Editing a nanobody against a Rieske 2Fe-2S protein

The target is a Rieske 2Fe-2S domain-containing protein from a Deltaproteobacteria bacterium.

Target sequence: MIPVADLGEVPPGRKLGRRVAGTRILLVNAGSGIHAYEDRCRHRDVPLCDGKLEQGVLTCPAHEWRYDADTGCAIERPGVRLRRFPVRIEAARILVDIGGSR

Starting nanobody, numbered sequentially along the chain: QVQLQESGGGLVQAGGSLRLSCAASGRTISNFIMAWFRQTPGKEREFVAAIKMSNGRTLYADSVKGRLTISRGNAKNTVSLQMNVLKPDDTAVYYCAAEDPSADEPNYYWGQGTQVTVSS

In silico complex, binder last:
């Protein structure tokens, strides 16, 4: 588990992109908790941190593919998902397991 | 394993309405993302609408906003698509699709489709 951000940096309705150990990580808070994904749209590898997060929907800035923020599922492409990483909150820090999703 | 069956298609005049239904069997769909797609001959399936069954959040293609409404169906394990102010361009085979976001491996299911024909 690697520290990625403080909990206060990702309040409800916000997202945050970070590069950690060579991996681009997207933290998302859609109001139900913190989720961690690879910061890479499954269509063209565009960073999702540059897109939009509205009402629990992540929108890629390039071709507007839309993802469910709580699950990483591509809503318009059943069976397509963002790579997800395990998350733990400890002492107001967001920890991510970059190796555990494999 | 999930089986999906669409119903409610048919022939309708432009400006009319239809209500499509999709019934799931084999598993409960209460945590699924359910969607409608449509396809005309010679084209790829086009996204129409989706609903997150756990909380009712919906998403629509721009071409159908304000005219089509996806909702959880009256019967358990169903979703519906209310189609209003239908246009000839809405003519297509409509497919129900389902995804279990909790499954370890991405997995999705398709129905057989129901024809909607809108005459001018």
């Amino acid at each position: 588990m690697i520290p990625v951000a403080d909990l206060g940096e990702v309040p409800p309705g916000r997202k945050l992109g970070r590069r950690v150990a060579g991996t681009r990580i997207l933290l998302v808070n859609a109001g139900s908790g913190i989720h961690a994904y690879e910061d890479r749209c499954r269509h063209r590898d565009v960073p999702l941190c540059d897109g939009k997060l509205e009402q629990g929907v992540l929108t890629c800035p390039a071709h507007e593919w839309r993802y469910d923020a709580d699950t990483g599922c591509a809503i318009e492409r059943p069976g397509v998902r963002l790579r997800r990483f395990p998350v733990r909150i400890e002492a107001a820090r967001i920890l991510v397991d970059i190796g555990g999703s494999r | 394993q999930v089986q999906l069956q669409e119903s409610g298609g048919g022939l309708v005049q432009a400006g009319g309405s239809l209500r499509l239904s999709c019934a799931a069997s084999g598993r409960t769909i209460s945590n699924f993302i359910m969607a409608w797609f449509r396809q005309t001959p010679g084209k790829e399936r086009e996204f129409v609408a989706a609903i997150k069954m756990s909380n009712g959040r919906t998403l629509y293609a721009d071409s159908v906003k304000g005219r089509l409404t996806i909702s959880r169906g009256n019967a358990k394990n169903t979703v519906s698509l209310q189609m209003n102010v239908l246009k000839p361009d809405d003519t297509a085979v409509y497919y129900c699709a389902a995804e279990d976001p909790s499954a370890d491996e991405p997995n999705y299911y398709w129905g057989q489709g129901t024809q909607v024909t809108v005459s001018s």

All structures and binding changes described here are computed predictions, not laboratory measurements.

1. After Pro101→Glu/Asn107→Asp in CDR3, the binder shows a predicted gain in affinity over the starting design. Pro101 rests against target Thr71, and glutamate keeps that contact while adding a hydrogen bond, despite lying near the like charge of target Asp68. Position 107 only grazes target Arg81 before and after. The new bond may outweigh losses elsewhere, including the salt bridge from binder Lys52 to target Asp70, but neither edit can be credited alone. Both are carried into the reference, the best design so far, on which each new design is built.

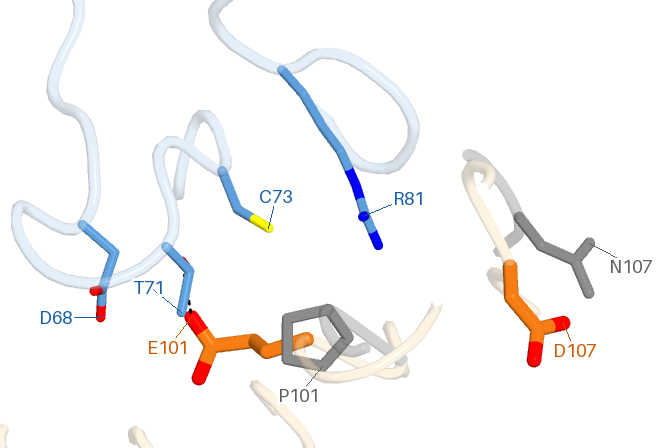
Pro101→Glu/Asn107→Asp near target Asp68, Thr71, Cys73 and Arg81, with old side chains in gray, new ones in orange and target residues in blue. These views use one predicted model apiece and draw its polar contacts as dashes; some don't hold up in repeat predictions, and the text doesn't count them.

2. Upon Ala103→Tyr in CDR3, the complex is predicted to form far less readily than with the reference. Ala103 hydrogen-bonds to target Arg81 through its backbone, whereas the tyrosine design cannot be placed reliably on the target. Tyrosine has the same backbone atoms, so its large ring may keep the loop from approaching closely enough to use them. Alanine stays.

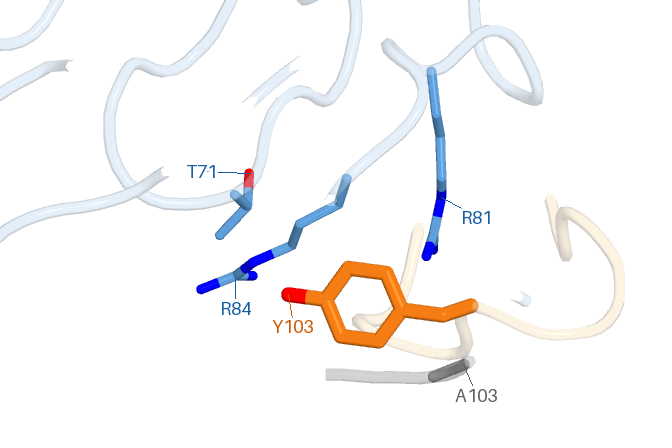
Ala103→Tyr, laid onto the reference pose, with target Thr71, Arg81 and Arg84.

3. Introduced into CDR3, Glu105→Asp gives a predicted affinity that is severely compromised. Glu105 forms a salt bridge with target Arg102, and with aspartate no dependable binding arrangement emerges. The charge is the same but the side chain is one carbon shorter, which suggests that reach matters here. The reference keeps Glu105.

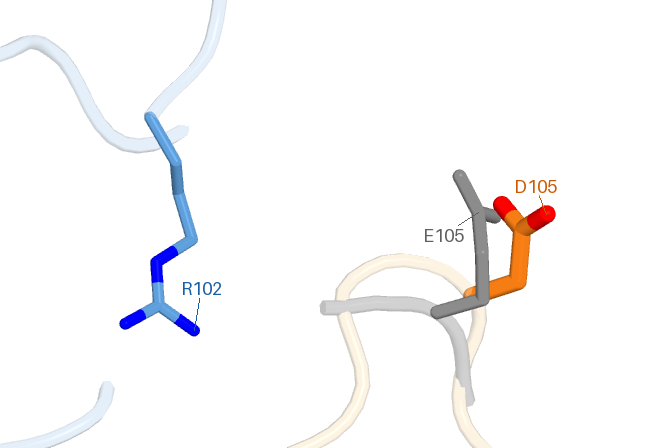
Glu105→Asp beside target Arg102.

4. With Asp107→Ile/Tyr108→Asp in CDR3, the binder is expected to hold the target much less avidly. Asp107 hardly meets target Arg81, but Tyr108 lies against target Pro78 and Gly79. The edited binder has no convincing docked position. Trading an aromatic ring for a small acid plausibly removes useful packing, although the loss of charge at 107 could also contribute. Neither edit is kept.

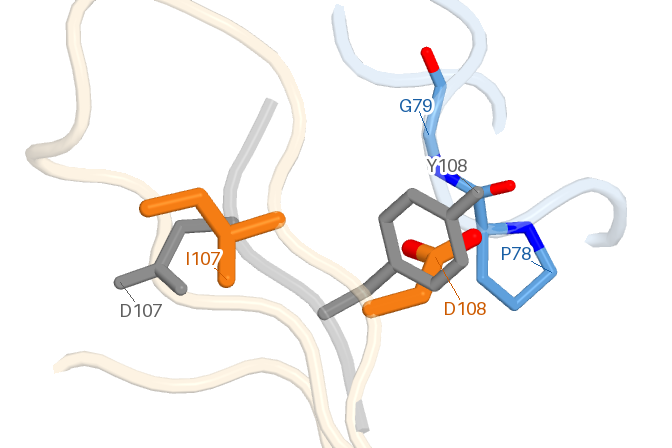
Asp107→Ile/Tyr108→Asp, laid onto the reference pose, with target Pro78 and Gly79.

5. For Asp104→Pro in CDR3, the prediction is greatly weakened binding relative to the reference. Asp104 makes only glancing contact with target Arg81, yet proline leaves the binder's placement uncertain. Direct contacts explain little here. Proline restricts the backbone and removes its amide hydrogen, so it may distort the loop between binder Ala103 and Glu105, both of which engage the target. Asp104 remains.

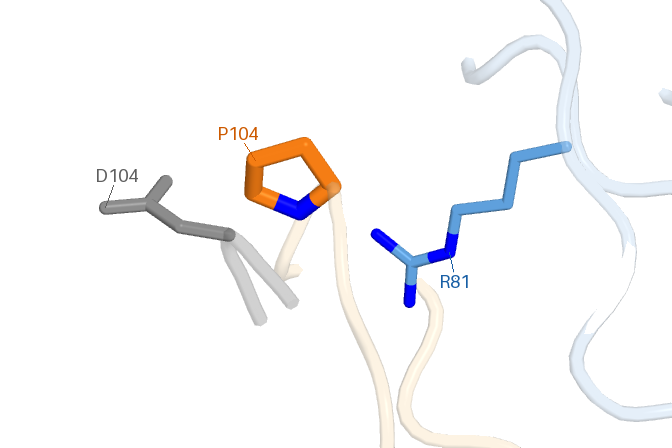
Asp104→Pro, laid onto the reference pose, with target Arg81.

6. After Asp100→Asn in CDR3, the binder shows a computed loss in affinity. Both residues hydrogen-bond to target Arg81 through the backbone. Elsewhere, binder Glu101 loses its hydrogen bond to target Thr71, while binder Ile33, Phe47 and Lys52 gain contacts. The negative charge may help by complementing the nearby arginine or by shaping the loop, and the added contacts do not make up the difference. The edit is dropped.

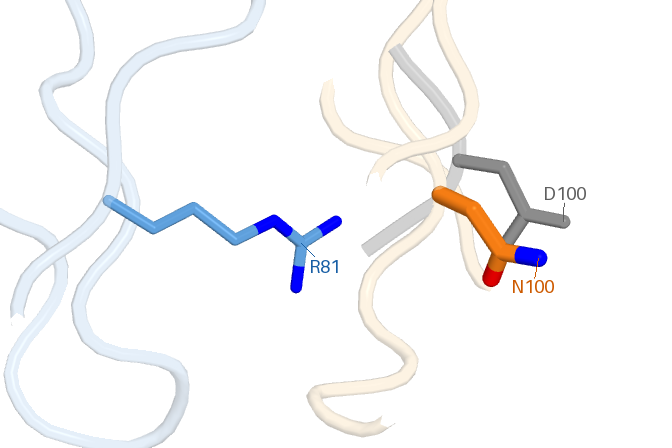
Asp100→Asn beside target Arg81.

7. Upon Glu99→Phe in CDR3, the modelled complex forms much less readily. Glu99 touches target Pro78, hydrogen-bonds to the backbone of target Gly79 and forms a salt bridge with target Arg81. Phenylalanine can supply neither polar interaction, and the design finds no trustworthy fit. Its broad, rigid ring may also be hard to accommodate at this spot. The reference is unchanged.

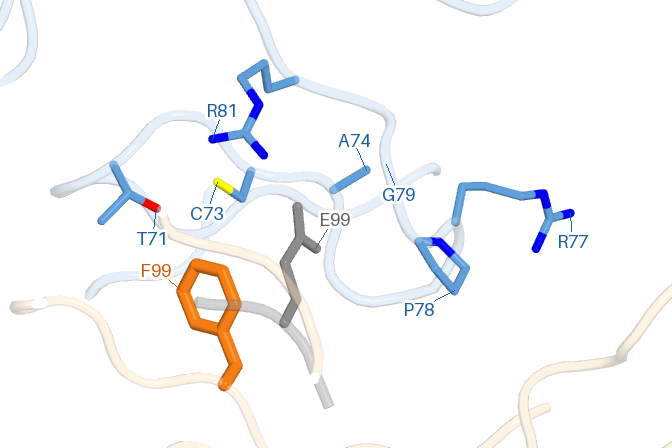
Glu99→Phe among target residues including Cys73, Pro78, Gly79 and Arg81.

8. Introduced at the same position, Glu99→Leu gives a predicted affinity that is improved. Leucine gives up glutamate's contacts and settles against target Cys73 as the binder shifts. Binder Ile33 now meets target Asp68, Lys52 regains its salt bridge to target Asp70, and Asn55 bonds to the backbone of target Gln55. Binder Arg57 and Asp100 lose polar contacts. Glutamate's salt bridge is therefore dispensable, and the contrast with phenylalanine suggests that a hydrophobic side chain suits this site if its size and shape fit. Leu99 joins the reference.

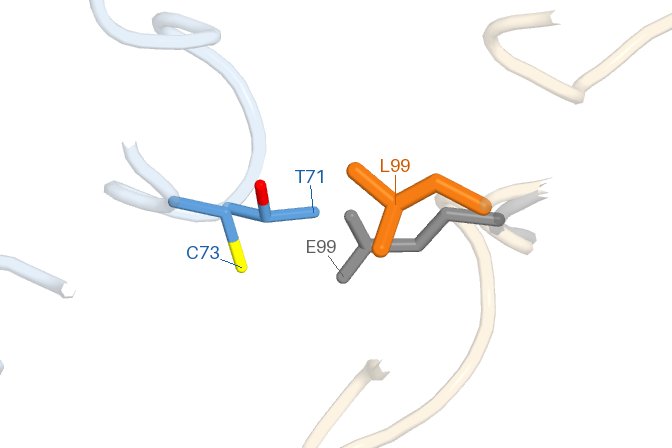
Glu99→Leu, with the earlier binder laid onto the new pose, near target Thr71 and Cys73.

9. With Pro106→Val/Tyr108→Pro in CDR3, the binder is predicted to bind far less avidly than the new reference. Pro106 sits against target Thr71 and Cys73, and its backbone bonds to target Arg81. Tyr108 covers target Pro78 and bonds to the backbone of target Ile75. After the edits the binder moves, leaving Val106 against target Arg81 and Pro108 against target Pro78, with neither hydrogen bond. Relocating a proline probably reshapes the loop, though the two effects cannot be separated. Both edits are discarded.

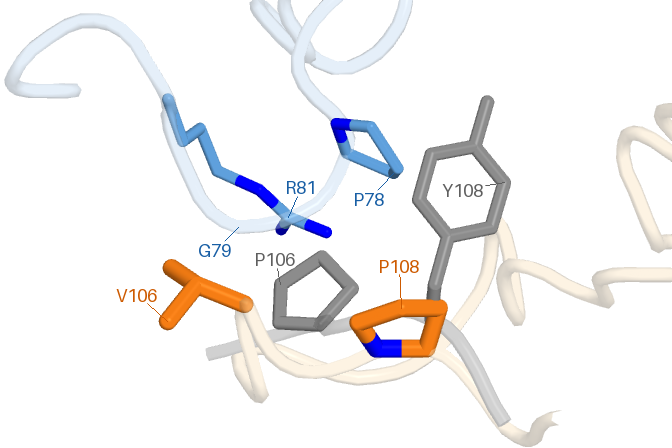
Pro106→Val/Tyr108→Pro, with the earlier binder laid onto the new pose, near target Pro78, Gly79 and Arg81.

10. For Asn55→Val in CDR2, computed binding is essentially unchanged. Asparagine hydrogen-bonds to the backbone of target Gln55, while valine makes no lasting contact. Binder Arg57 meanwhile trades a bond to the backbone of target Glu54 for one to target Gly56 and a salt bridge with target Asp68. Either the asparagine's bond is worth little or the rearrangement compensates for it. With no advantage to valine, Asn55 stays.

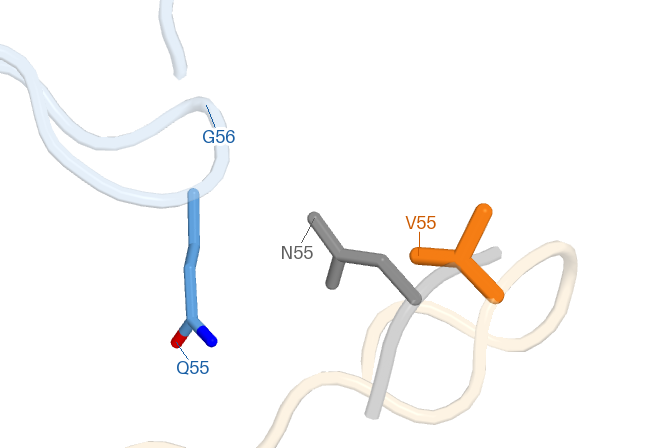
Asn55→Val beside target Gln55 and Gly56.

11. After Leu99→Ile/Glu101→Asp in CDR3, the binder shows a large predicted loss in affinity. Where leucine presses against target Cys73, isoleucine only brushes it and target Ile75. Asp101 still meets target Thr71, but loses glutamate's packing against target Asp68 while staying near its negative charge. Earlier branching at 99 and shorter reach at 101 may each loosen the fit, despite a new salt bridge from binder Glu105 to target Arg81. Neither edit goes forward.

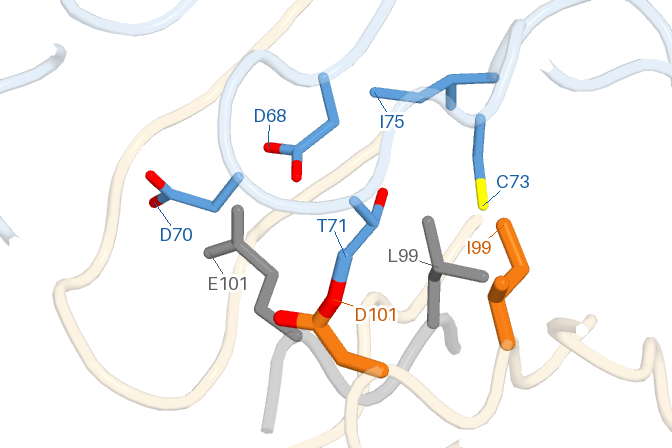
Leu99→Ile/Glu101→Asp with target Asp68, Asp70, Thr71, Cys73 and Ile75.

12. Upon Ala50→Leu in CDR2, the complex is expected to form far less readily. Ala50 scarcely reaches target Ile75, and the leucine design yields no reliable complex. A faint contact does not necessarily mark an empty pocket. Binder Ile33 and Leu59 already lie against that isoleucine, so extra bulk may crowd the site. Ala50 is retained.

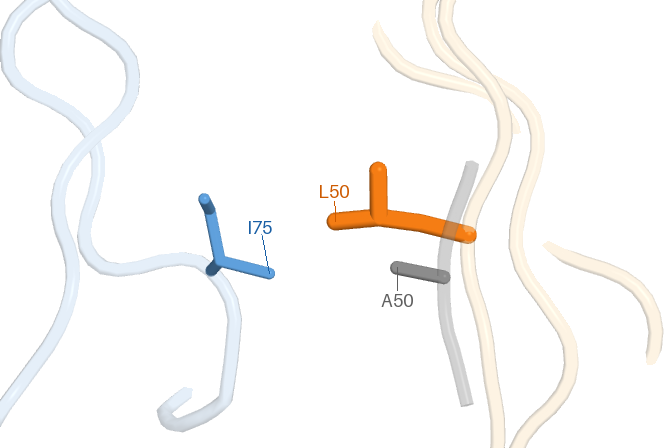
Ala50→Leu beside target Ile75.

13. Introduced together, Asn55→Phe/Asp107→Pro, in CDR2 and CDR3 respectively, give a modelled affinity that is sharply reduced. Phe55 exchanges the hydrogen bond to target Gln55 for contact with target Gly31. Pro107 loses aspartate's slight contact with target Gly79 and Arg81, and binder Phe37 parts from target Glu76. Since valine is tolerated at 55, the missing hydrogen bond alone is an unlikely cause. The ring's bulk, the proline's rigidity or the lost charge could each matter. The reference stands.

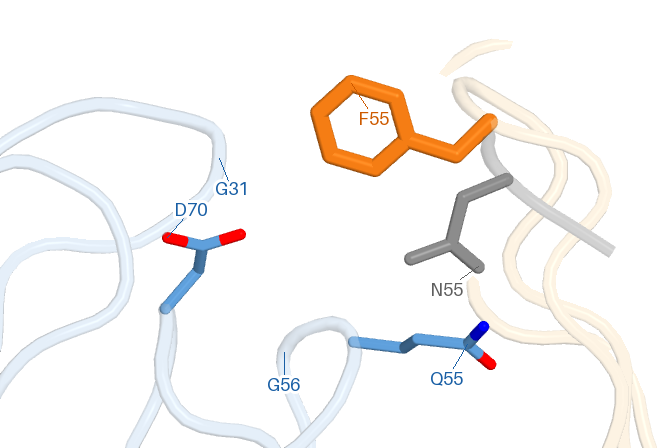
Asn55→Phe with target Gly31, Gln55, Gly56 and Asp70.

14. With Leu59→Phe in CDR2, the binder is predicted to grip the target much less avidly. Leucine nestles against target Val57, Arg66 and Ile75, while phenylalanine keeps the valine and isoleucine contacts but loses the arginine. Both side chains are hydrophobic, so shape is the likely difference: a flat ring may follow this surface less closely than a branched chain. Leu59 stays.

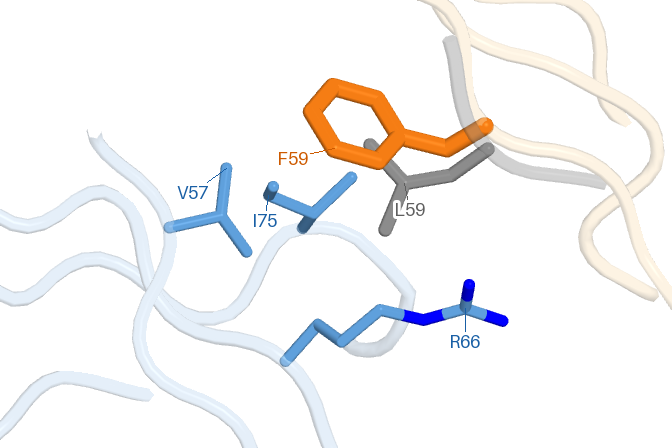
Leu59→Phe with target Val57, Arg66 and Ile75.

15. For Glu101→Arg/Tyr108→Arg in CDR3, the prediction is greatly weakened binding. Locally both look attractive. Arg101 replaces charge repulsion with a salt bridge to target Asp70, and Arg108 keeps the contacts with target Ile75 and Pro78 while adding a bond to the backbone of target Ala74. In CDR2, however, binder Asn55 and Arg57 lose their hydrogen bonds to the target backbone, and Arg57 leaves target Val57. Gains in one loop may come at the expense of another, though neither edit can be blamed alone. Both are set aside.

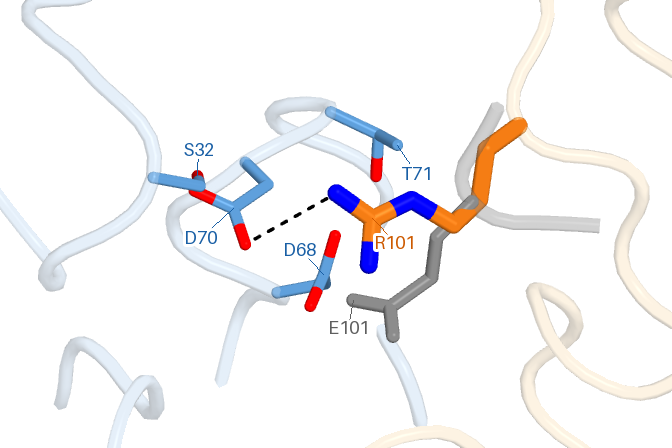
Glu101→Arg with target Ser32, Asp68, Asp70 and Thr71.

16. After Arg57→Lys in CDR2, the binder shows a predicted gain in affinity over the reference. Arginine bonds to the backbone of target Glu54 and lies against target Gln55 and Val57, whereas lysine keeps only the Gln55 contact. The contacts do not explain the gain, although a slimmer side chain with the same charge may be easier to accommodate. Lys57 enters the reference.

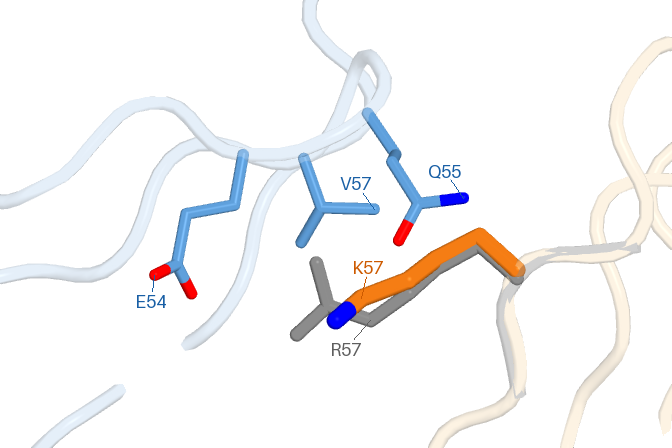
Arg57→Lys with target Glu54, Gln55 and Val57.

17. Upon Ile33→Arg in CDR1, the complex is computed to form less readily. Arginine preserves isoleucine's packing against target Asp68 and Ile75, adding a salt bridge to that aspartate and a bond to the backbone of target Gly56. Among other changes, binder Tyr60 loses its backbone bond to target Arg66, and binder Glu101 moves from target Thr71 to Asp70. These shifts, or the cost of stripping water from a charged group, may outweigh the new bonds. Ile33 is kept.

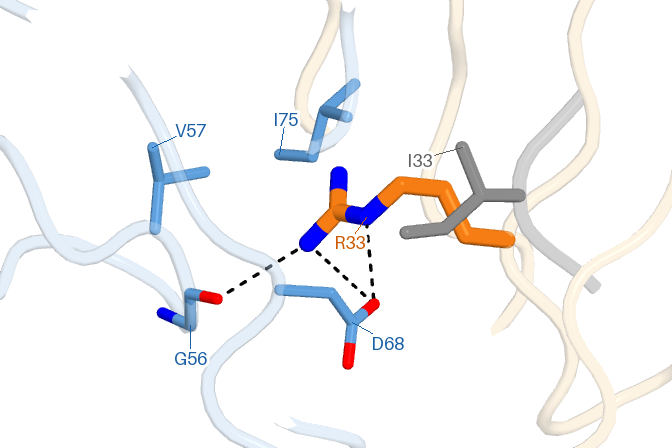
Ile33→Arg with target Gly56, Val57, Asp68 and Ile75.

The best design overall is design 16, which carries Arg57→Lys/Glu99→Leu/Pro101→Glu/Asn107→Asp. It is predicted to bind far better than the starting nanobody, and its interface is modelled with confidence.

Final sequence: QVQLQESGGGLVQAGGSLRLSCAASGRTISNFIMAWFRQTPGKEREFVAAIKMSNGKTLYADSVKGRLTISRGNAKNTVSLQMNVLKPDDTAVYYCAALDESADEPDYYWGQGTQVTVSS

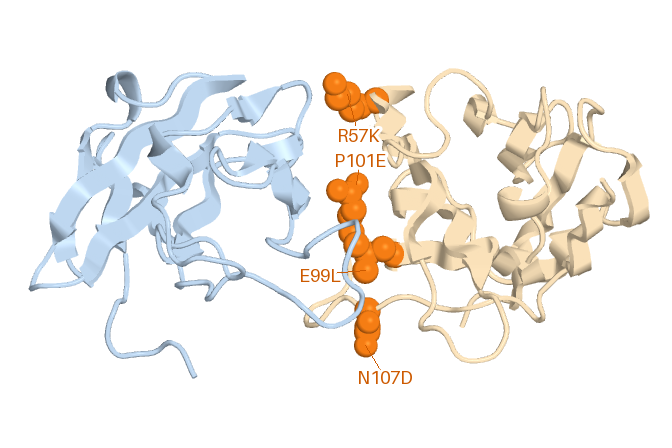
The whole final complex, with the target in pale blue, the binder in pale orange and side chains that differ from the start as orange spheres.

Against this target, the predictions favor closely fitted hydrophobic contacts along its loop from Thr71 to Pro78. In CDR3, that means leucine at binder position 99 against target Cys73, proline at 106 against target Thr71 and Cys73, and tyrosine at 108 reaching target Ile75 and Pro78, although the evidence for 106 and 108 comes from paired edits. Branched aliphatic side chains suit binder positions 33 and 59, both of which meet target Ile75. The binder's framework aromatics Phe37, Phe47 and Trp110 add packing along the same loop, but their importance is untested.

Around this core, binder Lys52 pairs with target Asp68 and Asp70, and lysine is preferred to arginine at binder position 57. The binder's Glu101 and Asp107 are favored as a pair, its Asp100 and Glu105 fare better than close chemical relatives, and its position 55 accepts asparagine or valine.

The predictions argue against extra bulk at binder positions 50 and 103, phenylalanine at 59 or 99, and new prolines in CDR3. They also give no support to adding arginines simply to match the target's acids, since the designs that do so gain salt bridges yet lose predicted affinity. What they appear to reward most is side chains whose size and shape let the binder's loops sit on the target together.